Researcher: The target is a type II toxin-antitoxin system RelE/ParE family toxin from Bacteroidota: MVYEIVWTGKAVESYAHNMQYLEENWTEKEMSGFAGAVEEKLFTLSKHPDIGKPRNKKHPNIRHIVLHKRITLIYRVKPKHKRIELLLFWNTYQFPAKLKIK

The starting nanobody, numbered sequentially along its chain, is: QVQLQESGGGLVQPGGSLRLSCAASGDISDLIVMGWYRQSPGKQRELVATIFISGRANHVYSVKGRFTISRENAKNAWYLQMNSLKPEDTGVYYCHALFSRRPASWGQGTQVTVSS

The predicted pose of the binder on its target:
Amino acid sequence: MVYEIVWTGKAVESYAHNMQYLEENWTEKEMSGFAGAVEEKLFTLSKHPDIGKPRNKKHPNIRHIVLHKRITLIYRVKPKHKRIELLLFWNTYQFPAKLKIK
Amino acid sequence: QVQLQESGGGLVQPGGSLRLSCAASGDISDLIVMGWYRQSPGKQRELVATIFISGRANHVYSVKGRFTISRENAKNAWYLQMNSLKPEDTGVYYCHALFSRRPASWGQGTQVTVSS
């Protein structure tokens, strides 16, 4: 019925970096809002893995969804296993030209 | 799911201290982030602090310098040391656990009341 959410090591690391970035540079409301948005969107993604946009047409199972004005989640859908792999919490203003997906 | 149980709440005067504890039961082998949230009367639940399995900790601005989240390696437990408490810290405090392969878990909550 629902997709399993799996956090890769890179997703955990980038989530931690974004939390630190928000703590150092932004308001308490922004930091709390980001944490809440992650919880809400992961719940939604587990039921509707296709709500994000494809990253490119050659890899339609790699998708992205905006979580916050500055933070985009990159994820992979594995339909056969009913699994979503979280790949990266990308900070679009901090590293707009550097996106690595393993 | 893992069960989380908070303890250590209570009534304290402004300027006082409390130490909240969260004990996890069950398998936590894929735990990645531990946290504390609070809900004040009439408000939504909001983040207070997180600590990652790596040891990195983050605190919201309103508690920075007063609250410290920590983990005890020998136990399946994490803590929130709350110093210099203010009336605006009053609320229900929930521990939270984020897992790499399972949905997050929440505790039942423990009341903290700071009143003169």
């Amino acid at each position: 019925m629902v997709y399993e959410i799996v956090w890769t090591g890179k997703a955990v690391e980038s989530y931690a970096h974004n939390m630190q970035y928000l703590e150092e540079n932004w308001t308490e409301k922004e930091m709390s809002g980001f944490a809440g948005a992650v919880e809400e969107k992961l719940f939604t993604l587990s039921k509707h893995p296709d709500i994000g946009k494809p990253r490119n047409k050659k890899h339609p199972n790699i998708r992205h969804i905006v979580l916050h004005k500055r933070i985009t989640l990159i994820y992979r859908v594995k339909p056969k296993h009913k699994r979503i792999e979280l790949l990266l919490f990308w900070n679009t203003y901090q590293f707009p030209a550097k996106l690595k997906i393993k | 799911q893992v069960q989380l149980q908070e303890s250590g709440g209570g009534l304290v005067q402004p300027g006082g201290s409390l130490r909240l504890s969260c004990a996890a039961s069950g398998d936590i082998s894929d735990l990645i982030v531990m946290g504390w949230y609070r809900q004040s009367p009439g408000k939504q639940r909001e983040l207070v602090a997180t600590i990652f399995i790596s040891g990195r900790a983050n605190h919201v601005y309103s508690v920075k310098g007063r609250f410290t989240i920590s983990r005890e390696n020998a136990k399946n437990a994490w803590y929130l040391q709350m110093n210099s408490l203010k009336p605006e810290d009053t609320g229900v405090y929930y521990c939270h656990a984020l897992f790499s392969r399972r949905p997050a878990s929440w505790g039942q909550g423990t009341q903290v009341t700071v009143s003169s």

Modeller: All structures and binding outcomes here are computed, and none has been checked by experiment.

Researcher: Take p.Ala57Ser + p.Arg101Gln. Ala57 in CDR2 grazes the target's Glu23, while Arg101 in CDR3 rests on Val6, near the like-charged Arg83. Is this variant predicted to bind more tightly than the starting design?

Modeller: No, less tightly. It has no reliable modelled placement, so neither mutation can be singled out.

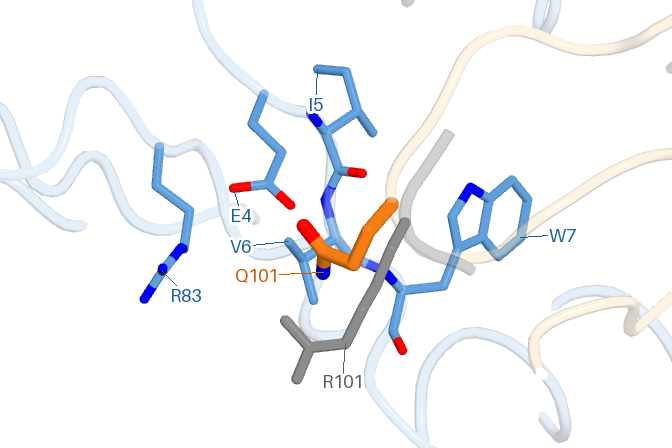
Binder p.Arg101Gln overlaid on the earlier pose near Glu4, Ile5, Val6, Trp7 and Arg83, with the old side chain gray, the new orange and target residues blue. In every panel, a dashed line is a polar contact in that particular model; the description keeps to bonds found in a majority of the models.

Researcher: I can only afford improvements. Does p.Ile53Ser + p.Ala104Gly qualify? Neither Ile53 in CDR2 nor Ala104 in CDR3 consistently touches the target.

Modeller: It doesn't; predicted binding drops, and the docking is uncertain. Lost contacts don't explain this, though the smaller side chains might loosen the loops.

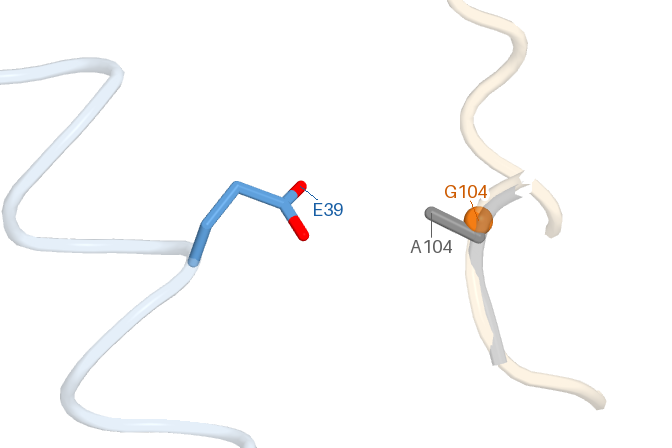
Binder p.Ala104Gly beside the target's Glu39.

Researcher: Would p.Ile32Met + p.His59Asn bind less well? Ile32 in CDR1 lies against the target's Trp7 and Val12, and His59 in CDR2 has a backbone hydrogen bond to Glu23.

Modeller: Yes, far less well in the prediction, with no trustworthy pose. Flexible methionine may fit that hydrophobic patch less well than branched isoleucine, but either mutation could be responsible.

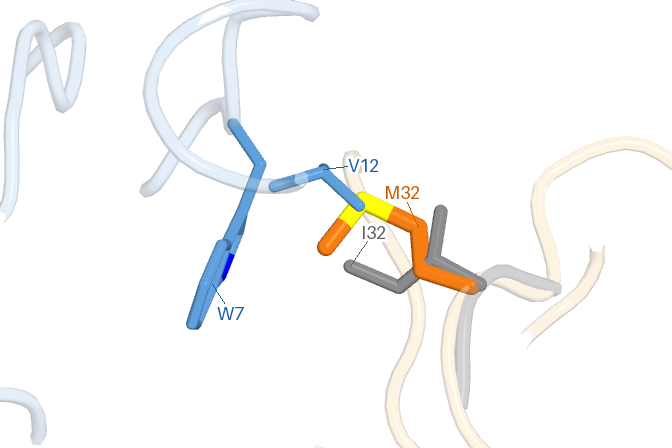
Binder p.Ile32Met overlaid on the earlier pose near the target's Trp7 and Val12.

Researcher: Ser100 in CDR3 hydrogen-bonds to the target's Trp7, backbone to backbone. Should I expect p.Ser100Arg to change binding?

Modeller: Yes, for the better, as modelled. Arg100 keeps that bond, adds another to Trp7's backbone and lies against the tryptophan. Its length probably lets it supply both packing and a polar contact at this target strand. This becomes the current lead.

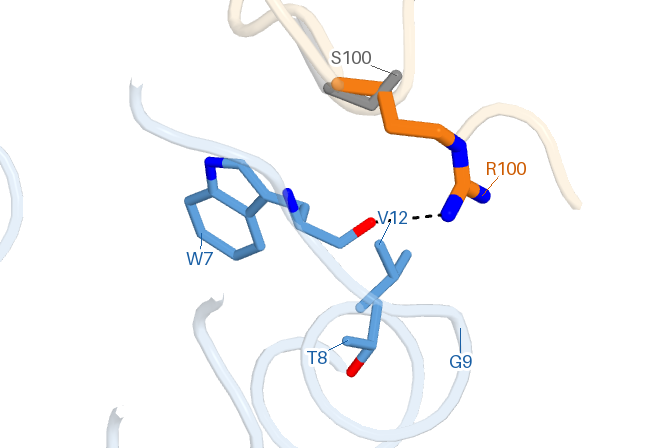
Binder p.Ser100Arg with the target's Trp7, Thr8, Gly9 and Val12.

Researcher: Does p.Ile53Thr + p.Arg100Ser bind more tightly than the current lead? Ile53 has no stable contact, and Arg100 has those interactions with Trp7.

Modeller: No, predicted binding is weaker. Thr53 makes no lasting contact either, and Ser100 retains only the backbone pairing. Losing arginine's extra grip is the likely cause, although Thr53 may contribute.

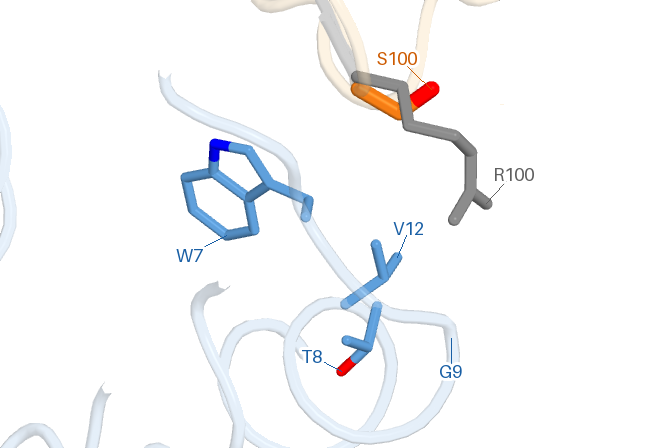
Binder p.Arg100Ser with the target's Trp7, Thr8, Gly9 and Val12.

Researcher: Asn58 in CDR2 touches the target's Met19 and Met31 and hydrogen-bonds to Gln20 and Glu23. Does p.Asn58Leu qualify as an improvement?

Modeller: It doesn't; computed binding falls. Leu58 touches the same residues without the hydrogen bonds, and its packing apparently cannot make up for them.

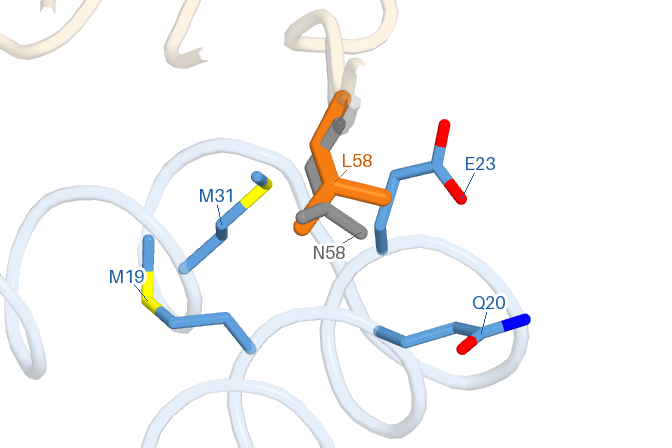
Binder p.Asn58Leu among the target's Met19, Gln20, Glu23 and Met31.

Researcher: Would p.Phe99Pro bind less well? Phe99 in CDR3 only brushes the target's Trp7.

Modeller: Yes, by prediction. Pro99 also just brushes Trp7, while the binder's Arg56 gains contact with Ala16 and a hydrogen bond to His17. The contacts don't account for the decline; proline may constrain the backbone next to Arg100 unfavorably.

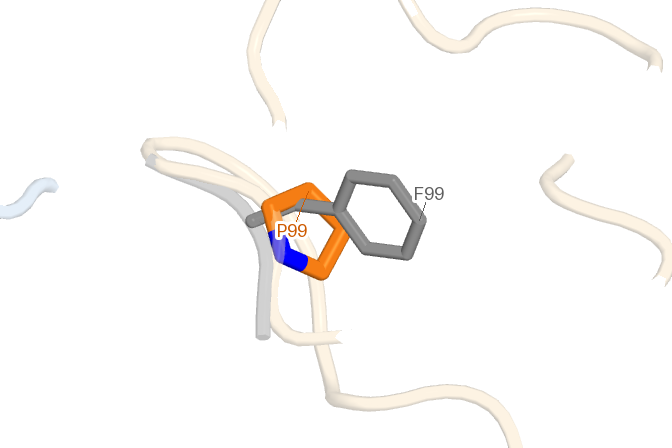
Binder p.Phe99Pro, with no target residue close enough to draw.

Researcher: In CDR3, His96 hydrogen-bonds to the target's Glu39, and Leu98 nestles against Trp7 and Tyr15. Would p.His96Glu + p.Leu98Thr leave binding intact?

Modeller: No, it is predicted to be far worse, and the variant cannot be placed reliably. Glu96 might repel Glu39, and threonine offers the aromatic rings less hydrophobic surface, but these effects aren't separated.

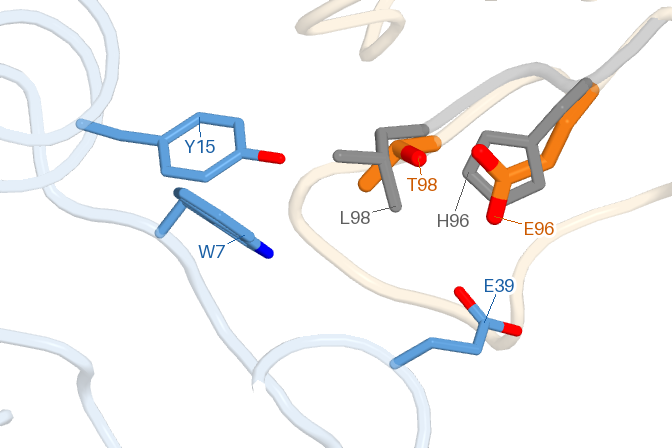
Binder p.His96Glu + p.Leu98Thr overlaid on the earlier pose near the target's Trp7, Tyr15 and Glu39.

Researcher: Arg56 in CDR2 skims the target's Ala16, His17 and Gln20. Does p.Arg56Tyr bind more tightly?

Modeller: No, less tightly in the model, even though Tyr56 leans on Gln20 and hydrogen-bonds to Glu23. Added contacts needn't help; arginine's charge and flexibility may suit this polar stretch of helix better.

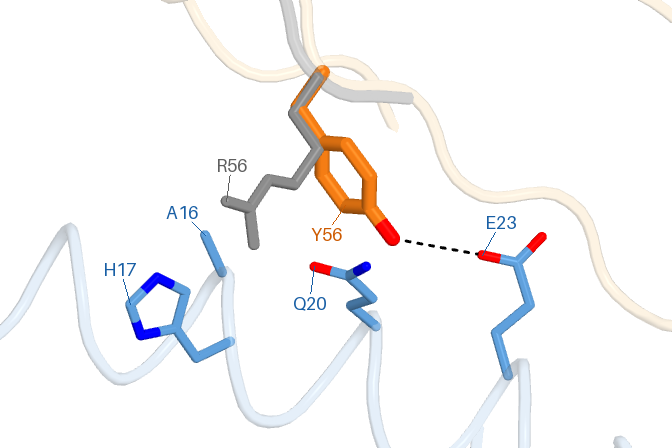
Binder p.Arg56Tyr with the target's Ala16, His17, Gln20 and Glu23.

Researcher: Is p.Asn58Phe + p.Ala104Ser worth my budget? Asn58 still touches Met19 and Met31 and bonds to Gln20 and Glu23, while Ala104 grazes the target's Glu39.

Modeller: It is; predicted binding rises. Phe58 spreads over Ala16, Met19, Gln20 and Glu23, Ser104 hydrogen-bonds to Glu39, and the binder's Phe52 gains contact with Val12. A broad ring may cover the helix better than leucine, and a hydroxyl suits a carboxylate, but neither mutation is isolated. Both join the current lead.

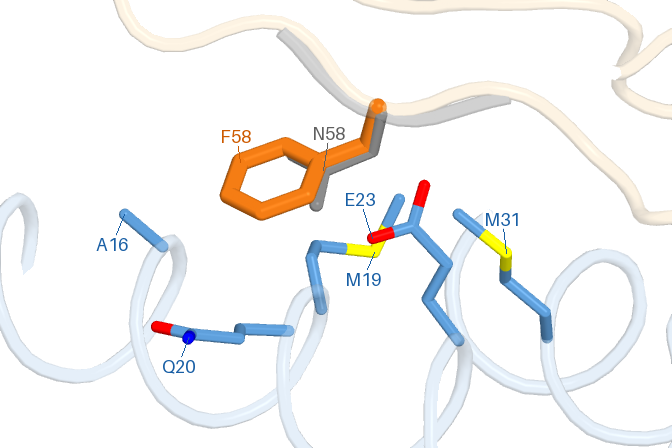
Binder p.Asn58Phe with the target's Ala16, Met19, Gln20, Glu23 and Met31.

Researcher: Arg56 now hydrogen-bonds to the target's Gln20. Would p.Arg56Leu bind less well?

Modeller: Yes, much less well, as computed. Leu56 only skims Ala16, and Phe52 loses its contact with Val12. Together with the tyrosine result, this suggests the position favors a long, positively charged side chain.

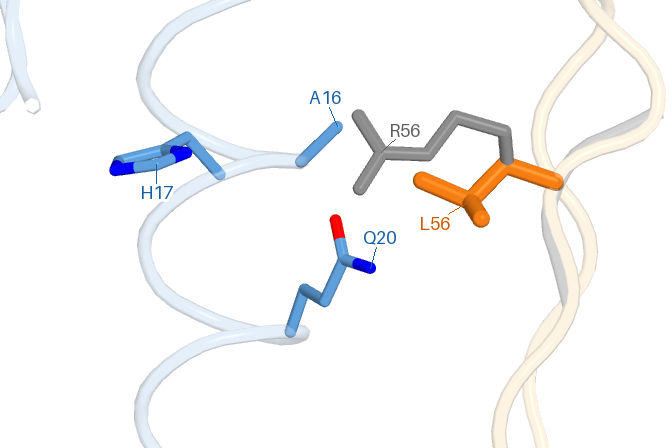
Binder p.Arg56Leu near the target's Ala16, His17 and Gln20.

Researcher: Ser54 in CDR2 has no persistent target contact. Should I expect p.Ser54Asp to change binding?

Modeller: Yes, the prediction improves. That is surprising, since Asp54 sits near the target's like-charged Glu13 and Arg56 loses its bond to Gln20. Arg56 forms a salt bridge with Glu13 in this design, so aspartate might help orient it, but the contacts don't settle the reason. Asp54 is carried into the current lead.

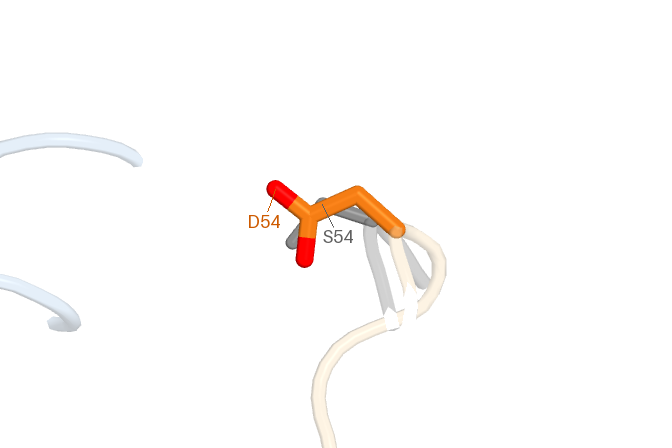
Binder p.Ser54Asp, with no target residue close enough to draw.

Researcher: Leu98 still rests against the target's Trp7 and Tyr15. Does p.Leu98Ser tighten binding?

Modeller: No, modelled binding weakens. Ser98 has no consistent contact, and the binder's Val33 loses touch with Tyr15. Those rings probably need a sizeable hydrophobic partner, which also fits the earlier threonine variant.

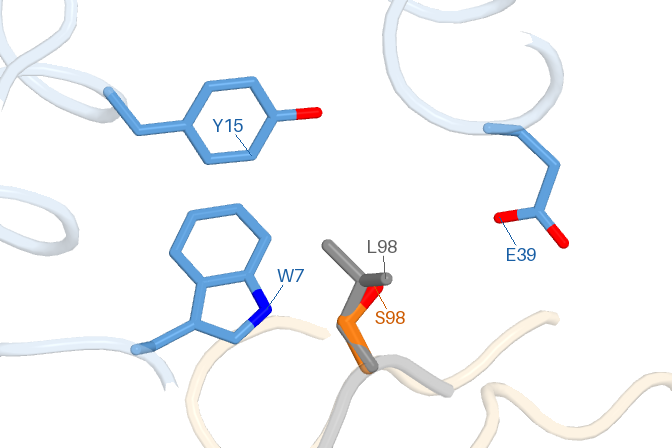
Binder p.Leu98Ser near the target's Trp7, Tyr15 and Glu39.

Researcher: Phe52 in CDR2 covers the target's Val12, Tyr15, Ala16 and Met19. Does p.Phe52Val qualify as an improvement?

Modeller: It doesn't; predicted binding is about flat. Val52 only grazes Val12 and Ala16, so the ring seems less important than its contacts suggest. The current lead keeps Phe52.

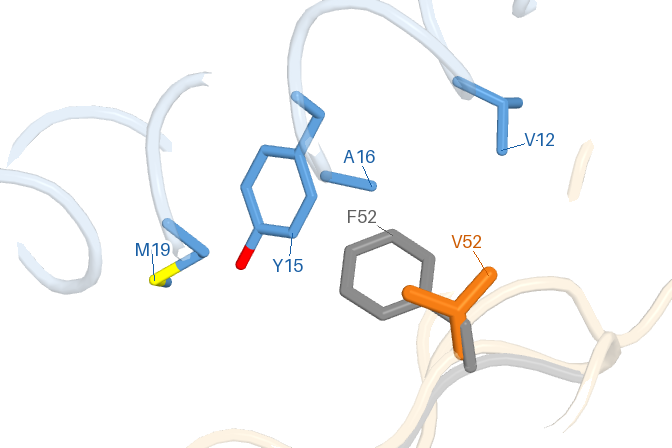
Binder p.Phe52Val with the target's Val12, Tyr15, Ala16 and Met19.

Researcher: Would p.Ala57Lys + p.Phe58Tyr bind less well? Ala57 brushes the target's Glu23, and Phe58 lies across Ala16, Met19, Gln20 and Glu23.

Modeller: Yes, according to the prediction. Lys57 only brushes Glu23, forming no salt bridge, and Tyr58 keeps the ring's contacts except Ala16. The added hydroxyl may shift the ring, though the lysine could equally be the cause.

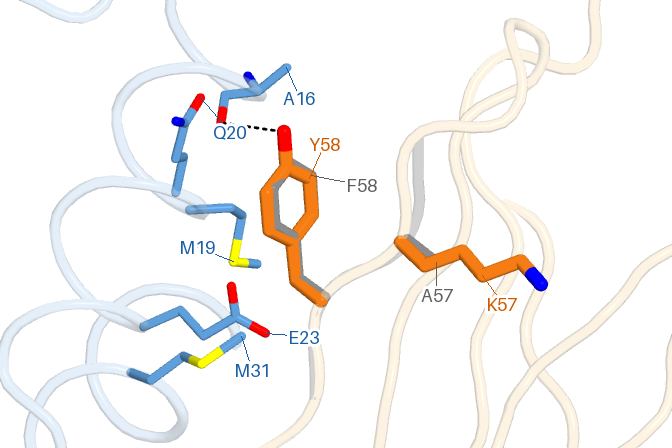
Binder p.Ala57Lys + p.Phe58Tyr with the target's Ala16, Met19, Gln20, Glu23 and Met31.

Researcher: Arg101 now forms a salt bridge with the target's Glu4, while still on Val6 and near Arg83. Ser104 bonds to Glu39. Would p.Arg101Gln + p.Ser104Asp leave binding intact?

Modeller: No, computed binding is far worse. Gln101 touches Glu4 and Val6, with a hydrogen bond replacing the salt bridge. Asp104 makes no stable contact, and His96 loses its bond to Glu39, although the binder's Tyr61 gains contact with Glu28. Removing a positive charge and adding a negative one near target glutamates could both hurt.

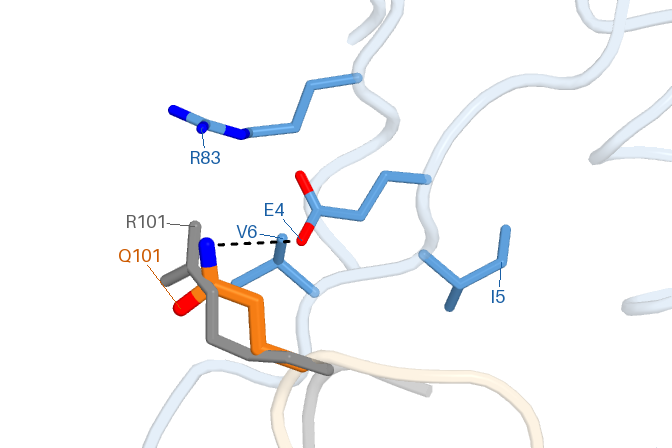
Binder p.Arg101Gln with the target's Glu4, Ile5, Val6 and Arg83.

Researcher: Val33 in CDR1 sits against the target's Tyr15. Does p.Val33Ser bind more tightly?

Modeller: No, about as tightly in the model. Ser33 has no lasting contact and Phe52 loses Val12, while the binder's Leu47 gains contact with Met19, perhaps compensating. The current lead keeps Val33.

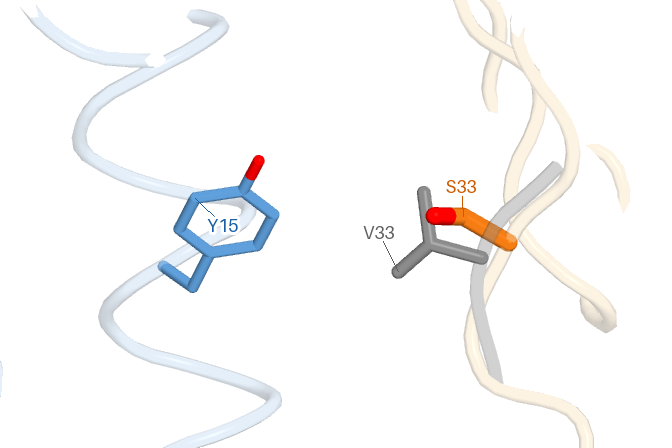
Binder p.Val33Ser beside the target's Tyr15.

Researcher: Which design is best overall?

Modeller: The one carrying p.Ser54Asp + p.Asn58Phe + p.Ser100Arg + p.Ala104Ser. It has a confidently modelled interface and is predicted to bind far better than the starting design: QVQLQESGGGLVQPGGSLRLSCAASGDISDLIVMGWYRQSPGKQRELVATIFIDGRAFHVYSVKGRFTISRENAKNAWYLQMNSLKPEDTGVYYCHALFRRRPSSWGQGTQVTVSS

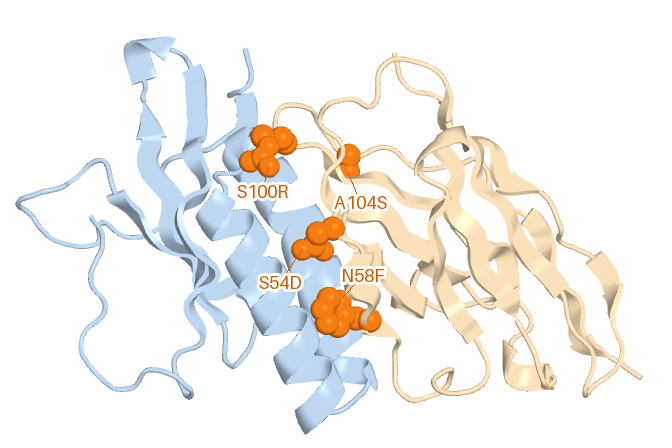
The final complex, with the target pale blue, the binder pale orange and side chains that differ from the start as orange spheres.

Researcher: What does this target want from a binder?

Modeller: At the target's strand, the predictions favor Arg100 pairing with Trp7's backbone and lying against its side chain, with hydrophobic Leu98 between Trp7 and Tyr15. Along the helix, they favor Arg56 within reach of Glu13, and Asp54 for less clear reasons.

Evidence from paired mutations is less certain, but points to Phe58 over Ala16 and Met19, Ile32 on Trp7 and Val12, Arg101 by Glu4, and hydrogen-bonding His96 and Ser104 at Glu39. Framework residues also touch the target, Leu47 at Met31 and Ser62 at Glu28, but no variant tests them. Binder positions 33 and 52 each tolerate a smaller side chain.

The predictions argue against shrinking Leu98 or Arg100, replacing Arg56 with leucine or tyrosine, placing leucine at 58 or proline at 99, and probably putting acidic side chains next to the target's Glu39.